The starting design was a 90-residue minibinder that lay against its target with two helices and the long loop between them. The target was the Sporulation initiation factor Spo0A C-terminal domain-containing protein from Evtepia gabavorous. All the structures and binding effects described here came from a prediction model, and none from an experiment.

Target sequence: MNAIIQDIMRPFGVTPRYAGFPMLVASVELYLEDPNRLSAVIDEIYKPAAKRCRCTSDNVERNIRTIIQQAWRKDPAKLREMAGYTLFTYPKVSEFIEIIAREAEKRKKSSV

Starting design: MEALLRKADRLIAALKAGEVPTLDDLERVRRRSLREMLRFRSEQGEPHKFTQGSPSDDDPEETYQLVLESLIESLEFFKEVVRAAMRRNQ

A model of the two together, with the target as the first chain:
């Protein structure tokens, strides 16, 4: 999963050096285990991801938000394409997790 | 629909000219603009998702520039959405 997300994020200039990168990977993995976790994103995604990354749930949310803003400034058209629905502006963290997870699964299937 | 394109162009010009100089007013304009964009998309019967990312809270000047740049980009994209709808309704 980490390598796939690296490939997705590279065109946006987002590398594993971003503090939010491991937090994004953990959040995507948690989502893929149970998509219903987005119903209570703080308790089901941010807190468990924070535990894995040894940080706070606020850190998870803030550092992923920084990644979203970087990705949007770099290439909003590419992020719109990956979303598969209309994005007038940069997405929320929960929406971004879903978008990245969907793209990661698509690439995982096509890498056979 | 032509009136929507003109309204968007006027707002873009005002933003570039610095006519919305405070972050508070810029956020107010941003929220109103996004609501109008989503209403238009809904009226066209197109799928949409309510989305409103939060700006950074690190540096107020950087936050203003981020919100400003993203709002202008949103308005330019909205113009393309309106133009596509005009072509479908011909």
């Amino acid at each position: 999963m980490n390598a796939i997300i690296q490939d997705i994020m590279r065109p946006f200039g987002v590398t594993p050096r971003y503090a939010g990168f491991p937090m994004l990977v953990a959040s995507v993995e948690l989502y893929l285990e149970d998509p219903n976790r987005l119903s209570a994103v703080i308790d089901e995604i941010y807190k468990p991801a924070a535990k894995r990354c040894r940080c706070t749930s606020d850190n998870v949310e803030r550092n992923i938000r920084t990644i979203i803003q970087q990705a949007w400034r770099k290439d909003p058209a590419k992020l719109r394409e990956m979303a598969g629905y209309t994005l007038f502006t940069y997405p929320k963290v929960s929406e971004f997790i879903e978008i990245i997870a969907r793209e990661a699964e698509k690439r995982k299937k096509s890498s056979v | 629909m032509e009136a929507l394109l003109r309204k968007a162009d006027r707002l873009i010009a005002a933003l570039k000219a610095g006519e919305v100089p405070t972050l508070d007013d810029l956020e107010r304009v941003r929220r109103r603009s996004l609501r109008e964009m989503l209403r238009f998309r809904s009226e066209q019967g197109e799928p949409h998702k309510f989305t409103q990312g939060s700006p950074s809270d690190d540096d107020p000047e950087e936050t203003y520039q981020l919100v400003l740049e993203s709002l202008i980009e949103s308005l330019e994209f909205f113009k393309e959405v309106v133009r596509a709808a005009m072509r479908r309704n011909q």

The binder's Met37, Leu38 and Arg41 in helix 2, with Phe77 and Phe78 in helix 3, surrounded the target's Phe88. Along helix 3, Ser74 hydrogen-bonded to that residue's backbone, while Glu69 and Glu73 formed salt bridges with the target's Arg73 and Arg80. The binder's loop reached across to the target's Tyr90, Glu95 and Glu98.

We began with two swaps in that loop, serine 54 to aspartate and aspartate 58 to glutamate, and the result was predicted to bind better. Ser54 had made a backbone hydrogen bond with the target's Gln69, whereas neither new residue held a steady contact, so the contacts did not explain the gain. This became the parent sequence, the best so far and the basis for further swaps.

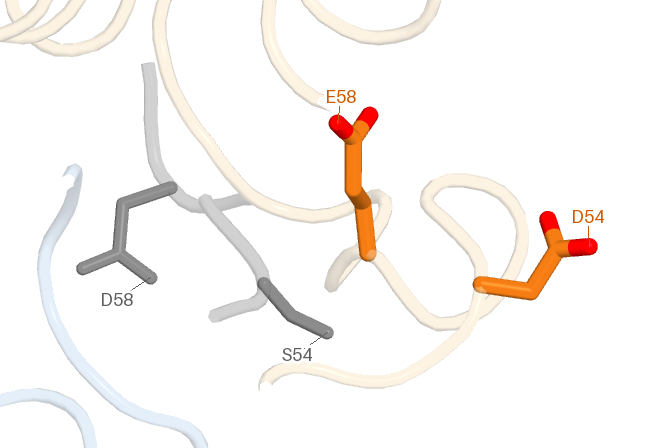
Serine 54 to aspartate and aspartate 58 to glutamate, with old side chains gray, new ones orange and no target residue (otherwise blue) near enough to draw. Only one of the repeated predictions is pictured each time, with dashes for its possible hydrogen bonds; only those that persist from model to model count as bonds in the text.

The next step took threonine 51 to histidine and serine 74 to asparagine. It badly underperformed in silico, and we kept the parent sequence. Thr51 had only grazed the target's Glu95, while Ser74 had bonded to the backbone of the target's Phe88. Larger side chains may have fitted poorly, but the model could not place this binder reliably.

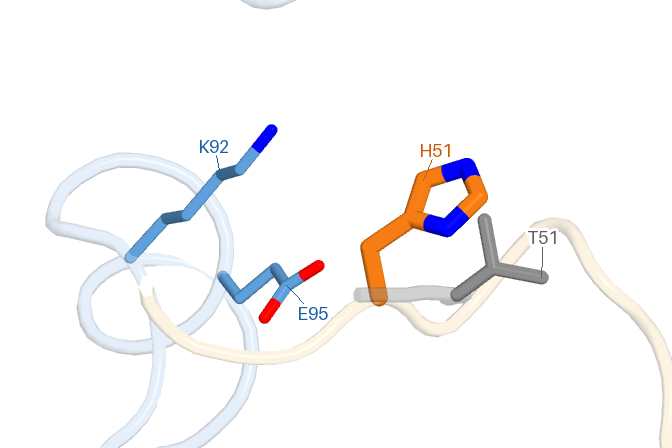
Threonine 51 to histidine, beside the target's Lys92 and Glu95.

Changing glutamate 61 to arginine and phenylalanine 77 to glycine gave a design predicted to bind far worse, again without a trustworthy pose. Glu61, in the loop, had no steady partner, but Phe77 had rested against the target's Arg80 and Phe88. Glycine removes that ring and tends to destabilize helices, making it the likelier culprit.

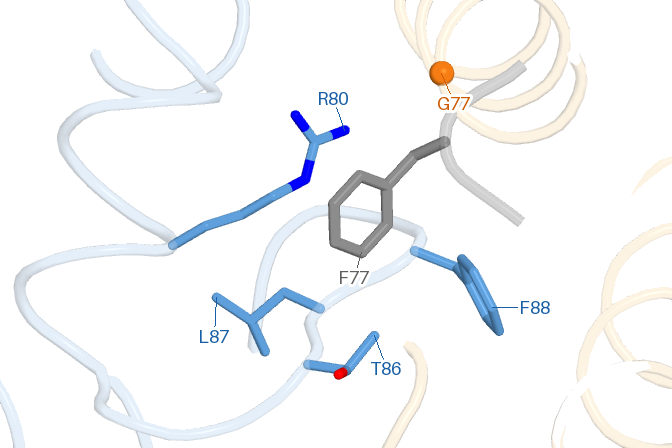
Phenylalanine 77 to glycine, with the target's Arg80, Leu87 and Phe88.

Then came threonine 51 to lysine with glutamate 73 to tryptophan, which also underperformed heavily in silico. The binder's Glu73 had lain against the target's Pro76 and paired with its Arg80. A bulky, neutral tryptophan cannot supply that charge, although with two swaps and no dependable pose, the cause stayed uncertain.

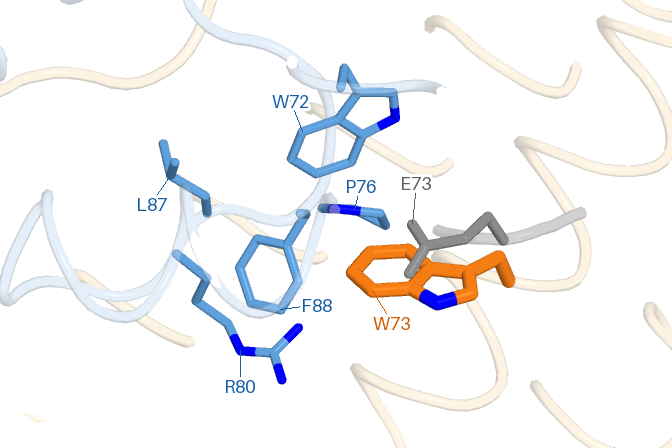
Glutamate 73 to tryptophan, among the target's Trp72, Pro76 and Arg80.

With leucine 38 to alanine and glutamate 73 to glutamine, the binder was predicted to bind much worse. Its shortened side chain at 38 now scarcely reached the target's Phe88, and Gln73 merely brushed the target's Trp72, leaving the Arg80 salt bridge broken. Hydrophobic cover and charge pairing had gone together, so either could have mattered.

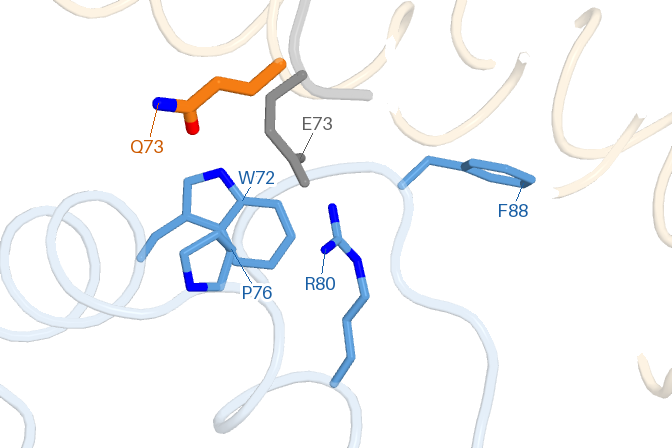
Glutamate 73 to glutamine, near the target's Trp72, Pro76 and Arg80.

The following step combined glutamate 46 to histidine, glutamine 52 to tyrosine and serine 74 to methionine, and it underperformed in silico. In the binder's loop, Glu46 had hydrogen-bonded to the target's Thr86, and Gln52 to the backbone of its Thr89. Both links disappeared. The binder's Met74 leaned on the target's Phe88 and Thr89 but lost serine's hydrogen bond, suggesting that added packing did not repay the polar losses.

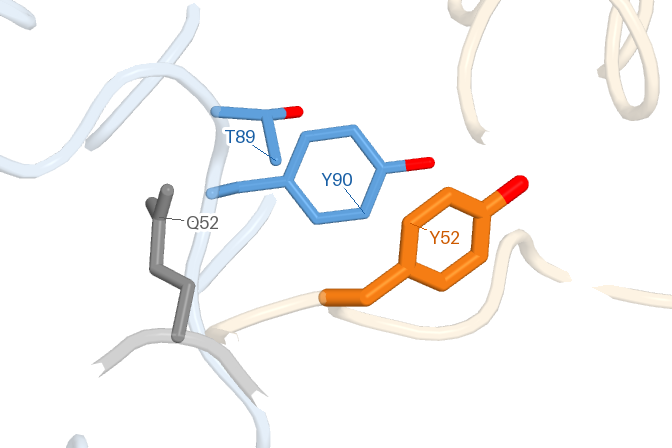
Glutamine 52 to tyrosine, old binder overlaid on the new pose, by the target's Thr89 and Tyr90.

Glutamate 46 to tyrosine with glutamine 52 to phenylalanine was predicted to bind about as well as the parent sequence, which stayed. The binder's Tyr46 had no lasting contact, while its Phe52 settled against the target's Thr89. Those loop hydrogen bonds could apparently be spared here, which cast some suspicion on Met74 in the previous step.

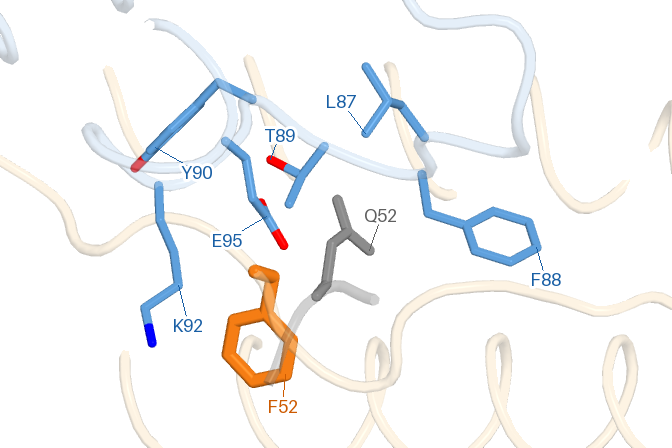
Glutamine 52 to phenylalanine, near the target's Thr89, Tyr90 and Lys92.

We next tried leucine 38 to lysine, glutamine 52 to lysine and serine 70 to glutamine. The trio broke even in silico and was not kept. Lys38 made only slight contact with the target's Phe88, and Lys52 found no partner. The pose shifted, however, with the binder's Gln70 bonding to the target's Gln69 and its Asp57 pairing with the target's Lys92, perhaps offsetting the losses.

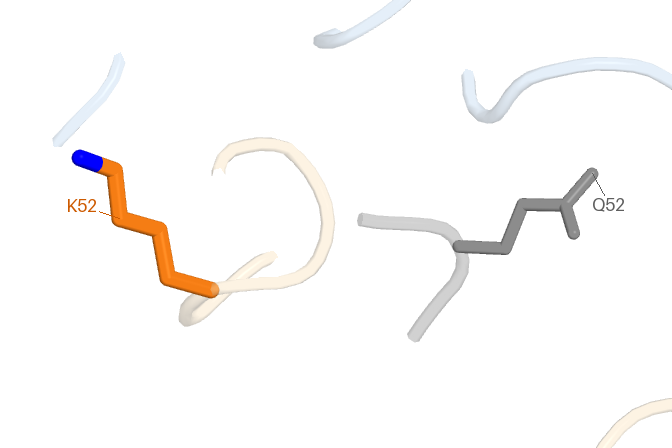
Glutamine 52 to lysine, old binder overlaid on the new pose, with no target residue in drawing range.

Glutamate 69 to arginine and phenylalanine 77 to methionine, both in helix 3, were together predicted to bind far worse. No reliable pose emerged. The first swap put a positive charge where glutamate had paired with the target's Arg73, and the second replaced the flat ring beside the target's Phe88 with a flexible chain. Either was a plausible cause.

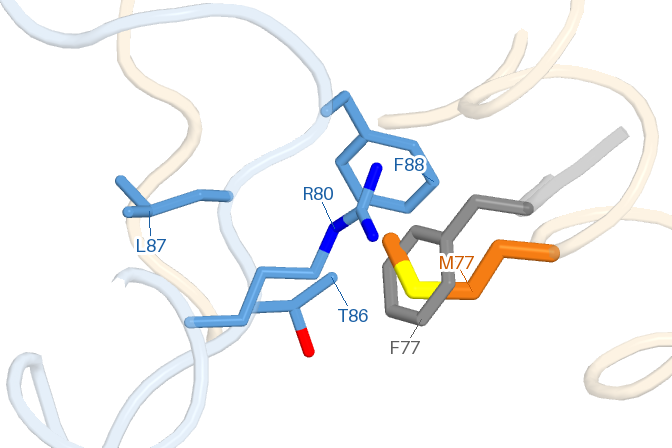
Phenylalanine 77 to methionine, with the target's Arg80, Leu87 and Phe88.

On the same helix, leucine 66 to glutamate with serine 70 to asparagine outperformed in silico and became the parent sequence. Leu66 had hardly touched the target's Gln69, and Glu66 had no stable contact. Where Ser70 had rested on the target's Tyr90, Asn70 lightly met its Gln69, Trp72 and Tyr90. The binder's Asp57 also gained a salt bridge with the target's Lys92, so the benefit may have been indirect.

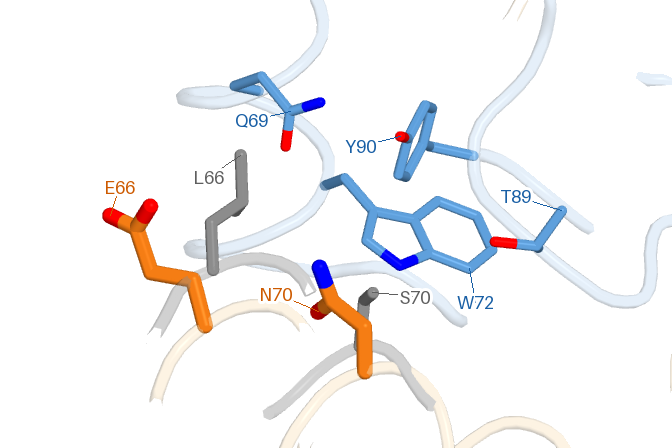
Serine 70 to asparagine and leucine 66 to glutamate, facing the target's Gln69, Trp72 and Tyr90.

Aspartate 24 to glutamate and aspartate 25 to glutamate left predicted binding essentially unchanged, and neither was retained. These helix 2 positions kept their charge and had no steady target contact before or after. Elsewhere, the binder's Asp57 traded the target's Lys92 for its Arg65, coming close to the like-charged Glu61 there.

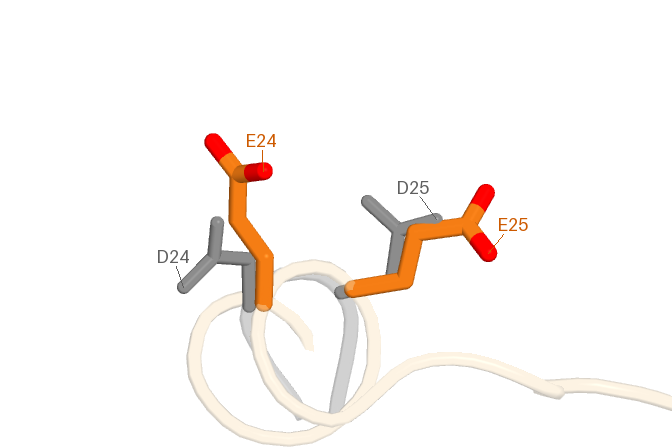
Aspartate 24 to glutamate and aspartate 25 to glutamate, with no target residue near enough to show.

Another step paired glutamate 58 to isoleucine with phenylalanine 77 to tyrosine, and it matched the parent sequence in silico without replacing it. Binder position 58 still just skimmed the target's Arg65 and Tyr90. Tyr77 preserved the packing against the target's Arg80 and Phe88 and added Leu87. Set beside glycine and methionine, this suggested that an aromatic ring suited the site.

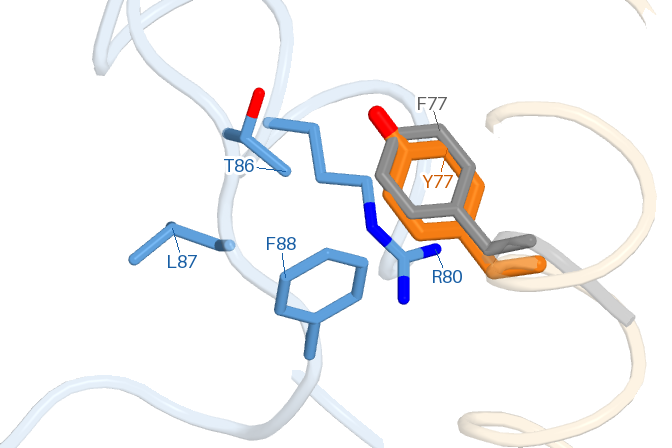
Phenylalanine 77 to tyrosine, against the target's Arg80, Leu87 and Phe88.

For threonine 51 to aspartate with asparagine 70 to aspartate, predicted binding was again about level, so the parent sequence stood. The binder's Asp51 lost a faint contact with the target's Lys92, while its Asp70 and Glu62 formed salt bridges with the target's Arg73. Extra charge pairs brought no net gain, possibly because exposed charges already interact well with water.

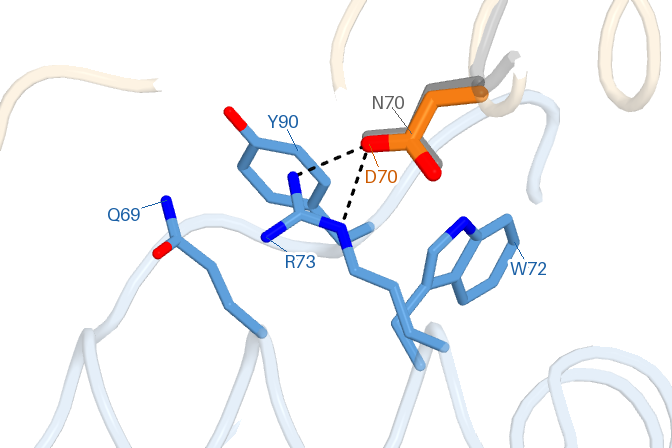
Asparagine 70 to aspartate, near the target's Gln69, Arg73 and Tyr90.

Back in the loop, glutamate 46 to aspartate and aspartate 54 to valine underperformed in silico. The shorter Asp46 lost its hydrogen bonds to the target's Thr86. Val54 gained a backbone hydrogen bond with the target's Lys92, but the binder's Asp57 lost its salt bridge there. Since an earlier design had tolerated tyrosine at 46, the Thr86 bonds were unlikely to be the whole story.

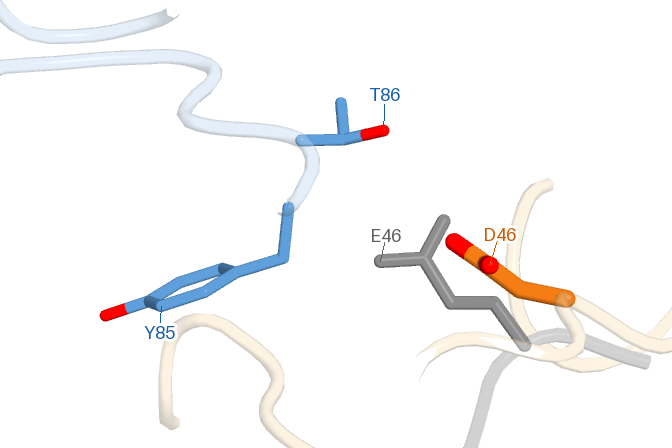
Glutamate 46 to aspartate, beside the target's Tyr85 and Thr86.

The pairing of asparagine 70 to aspartate and glutamate 73 to glutamine was predicted to bind worse. In a shifted pose, the binder's Asp70 bonded to the target's Thr89, and its Gln73 exchanged the Arg80 salt bridge for hydrogen bonds to the target's Arg80 and Phe88 backbone. Asp70 had been tolerated in other company, so the missing charge at 73 was the likelier explanation.

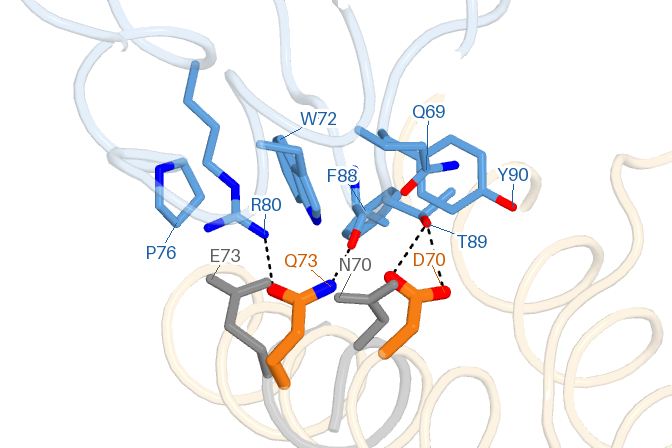
Glutamate 73 to glutamine and asparagine 70 to aspartate, with the target's Arg80, Phe88 and Tyr90.

We then combined glutamine 52 to lysine, serine 56 to valine and valine 82 to isoleucine. This design outperformed in silico and took over as the parent sequence. The binder's Lys52, replacing a glutamine that grazed the target's Glu95, joined Asp54 in making backbone hydrogen bonds with the target's Lys92. Ser56 had barely met the target's Arg65, whereas Val56 laid its hydrophobic side chain on the target's Thr89 and Tyr90. Binder position 82 remained out of contact. A better-seated loop may explain the gain, though no single swap could claim it.

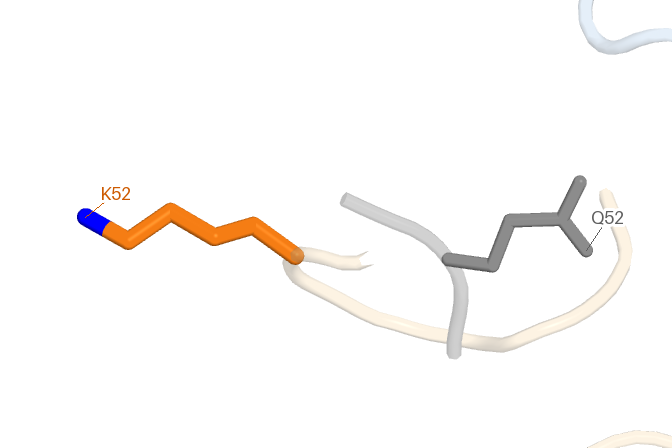
Glutamine 52 to lysine, old binder overlaid on the new pose, with no target residue close enough to appear.

Leucine 11 to isoleucine with leucine 34 to valine yielded a design predicted to bind worse. Position 11, in helix 1, touched the target in neither form. In helix 2, Leu34 had packed against the target's Thr89, which the shorter valine no longer reached. The binder's Val56 packing and Lys52 backbone bond also vanished, hinting that Leu34 helped support the loop.

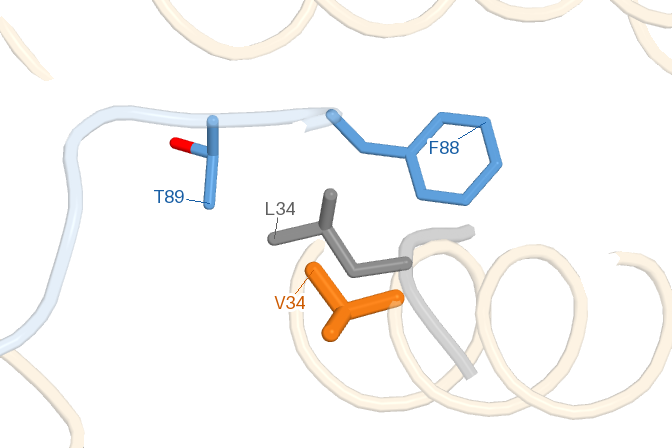
Leucine 34 to valine, next to the target's Phe88 and Thr89.

With glutamate 46 to methionine and phenylalanine 50 to methionine, the design underperformed by a wide margin in silico. The binder's Met46 could not keep the hydrogen bonds to the target's Thr86. Its Phe50 had covered the target's Glu95 and Glu98, but Met50 lay against Glu98 and Arg102 instead. The pose moved, and the loop lost its backbone bonds to the target's Lys92 and its salt bridge to the target's Glu98, suggesting a wider loss of fit.

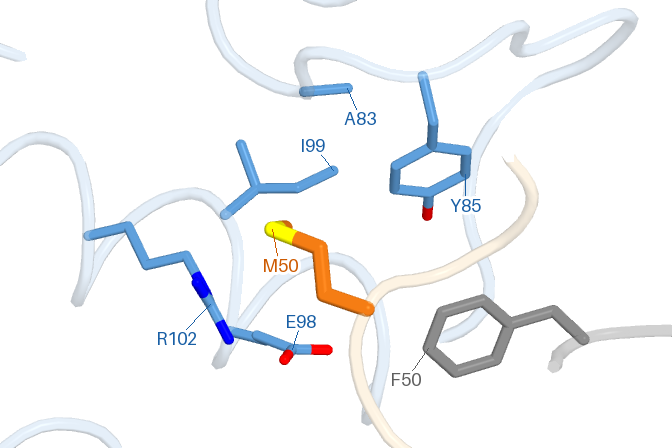
Phenylalanine 50 to methionine, old binder overlaid on the new pose, near the target's Tyr85, Glu98 and Arg102.

The best design overall therefore carried Lys52, Asp54, Val56, Glu58, Glu66, Asn70 and Ile82. It was predicted to bind far better than the start, with a confidently modelled interface.

Final design: MEALLRKADRLIAALKAGEVPTLDDLERVRRRSLREMLRFRSEQGEPHKFTKGDPVDEDPEETYQEVLENLIESLEFFKEVIRAAMRRNQ

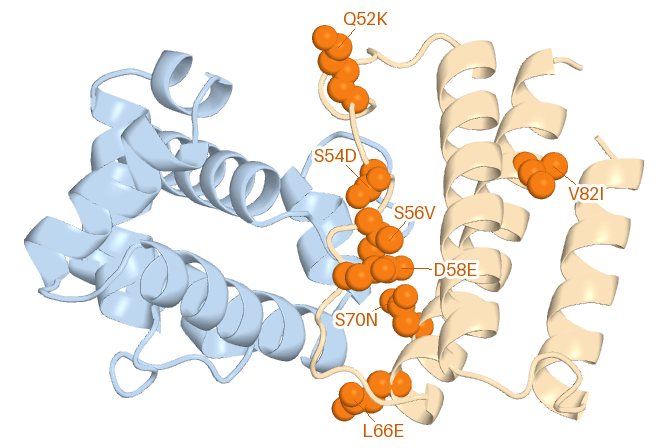
The final complex, with the target pale blue, the binder pale orange and side chains differing from the start as orange spheres.

What did this target want? The predictions favored a largely hydrophobic cradle for its Phe88, built from the binder's Met37, Leu38, Arg41, Phe78, Val81 and an aromatic ring at 77. They favored a negative charge at binder position 73 facing the target's Arg80, and a small hydrogen-bonding serine at 74. The target's Thr89 and Tyr90 were well served by the binder's Leu34, Val56 and Asn70.

In the binder's loop, the predictions favored backbone bonds to the target's Lys92, with Phe50 and Lys49 at the target's Glu98. Glu46 fitted the target's Thr86 but was not indispensable. Although swaps always came in groups, the results argued against losing the ring at binder position 77, neutralizing 73, reversing the charge at 69, enlarging 74, shortening 34, or putting histidine or lysine at 51.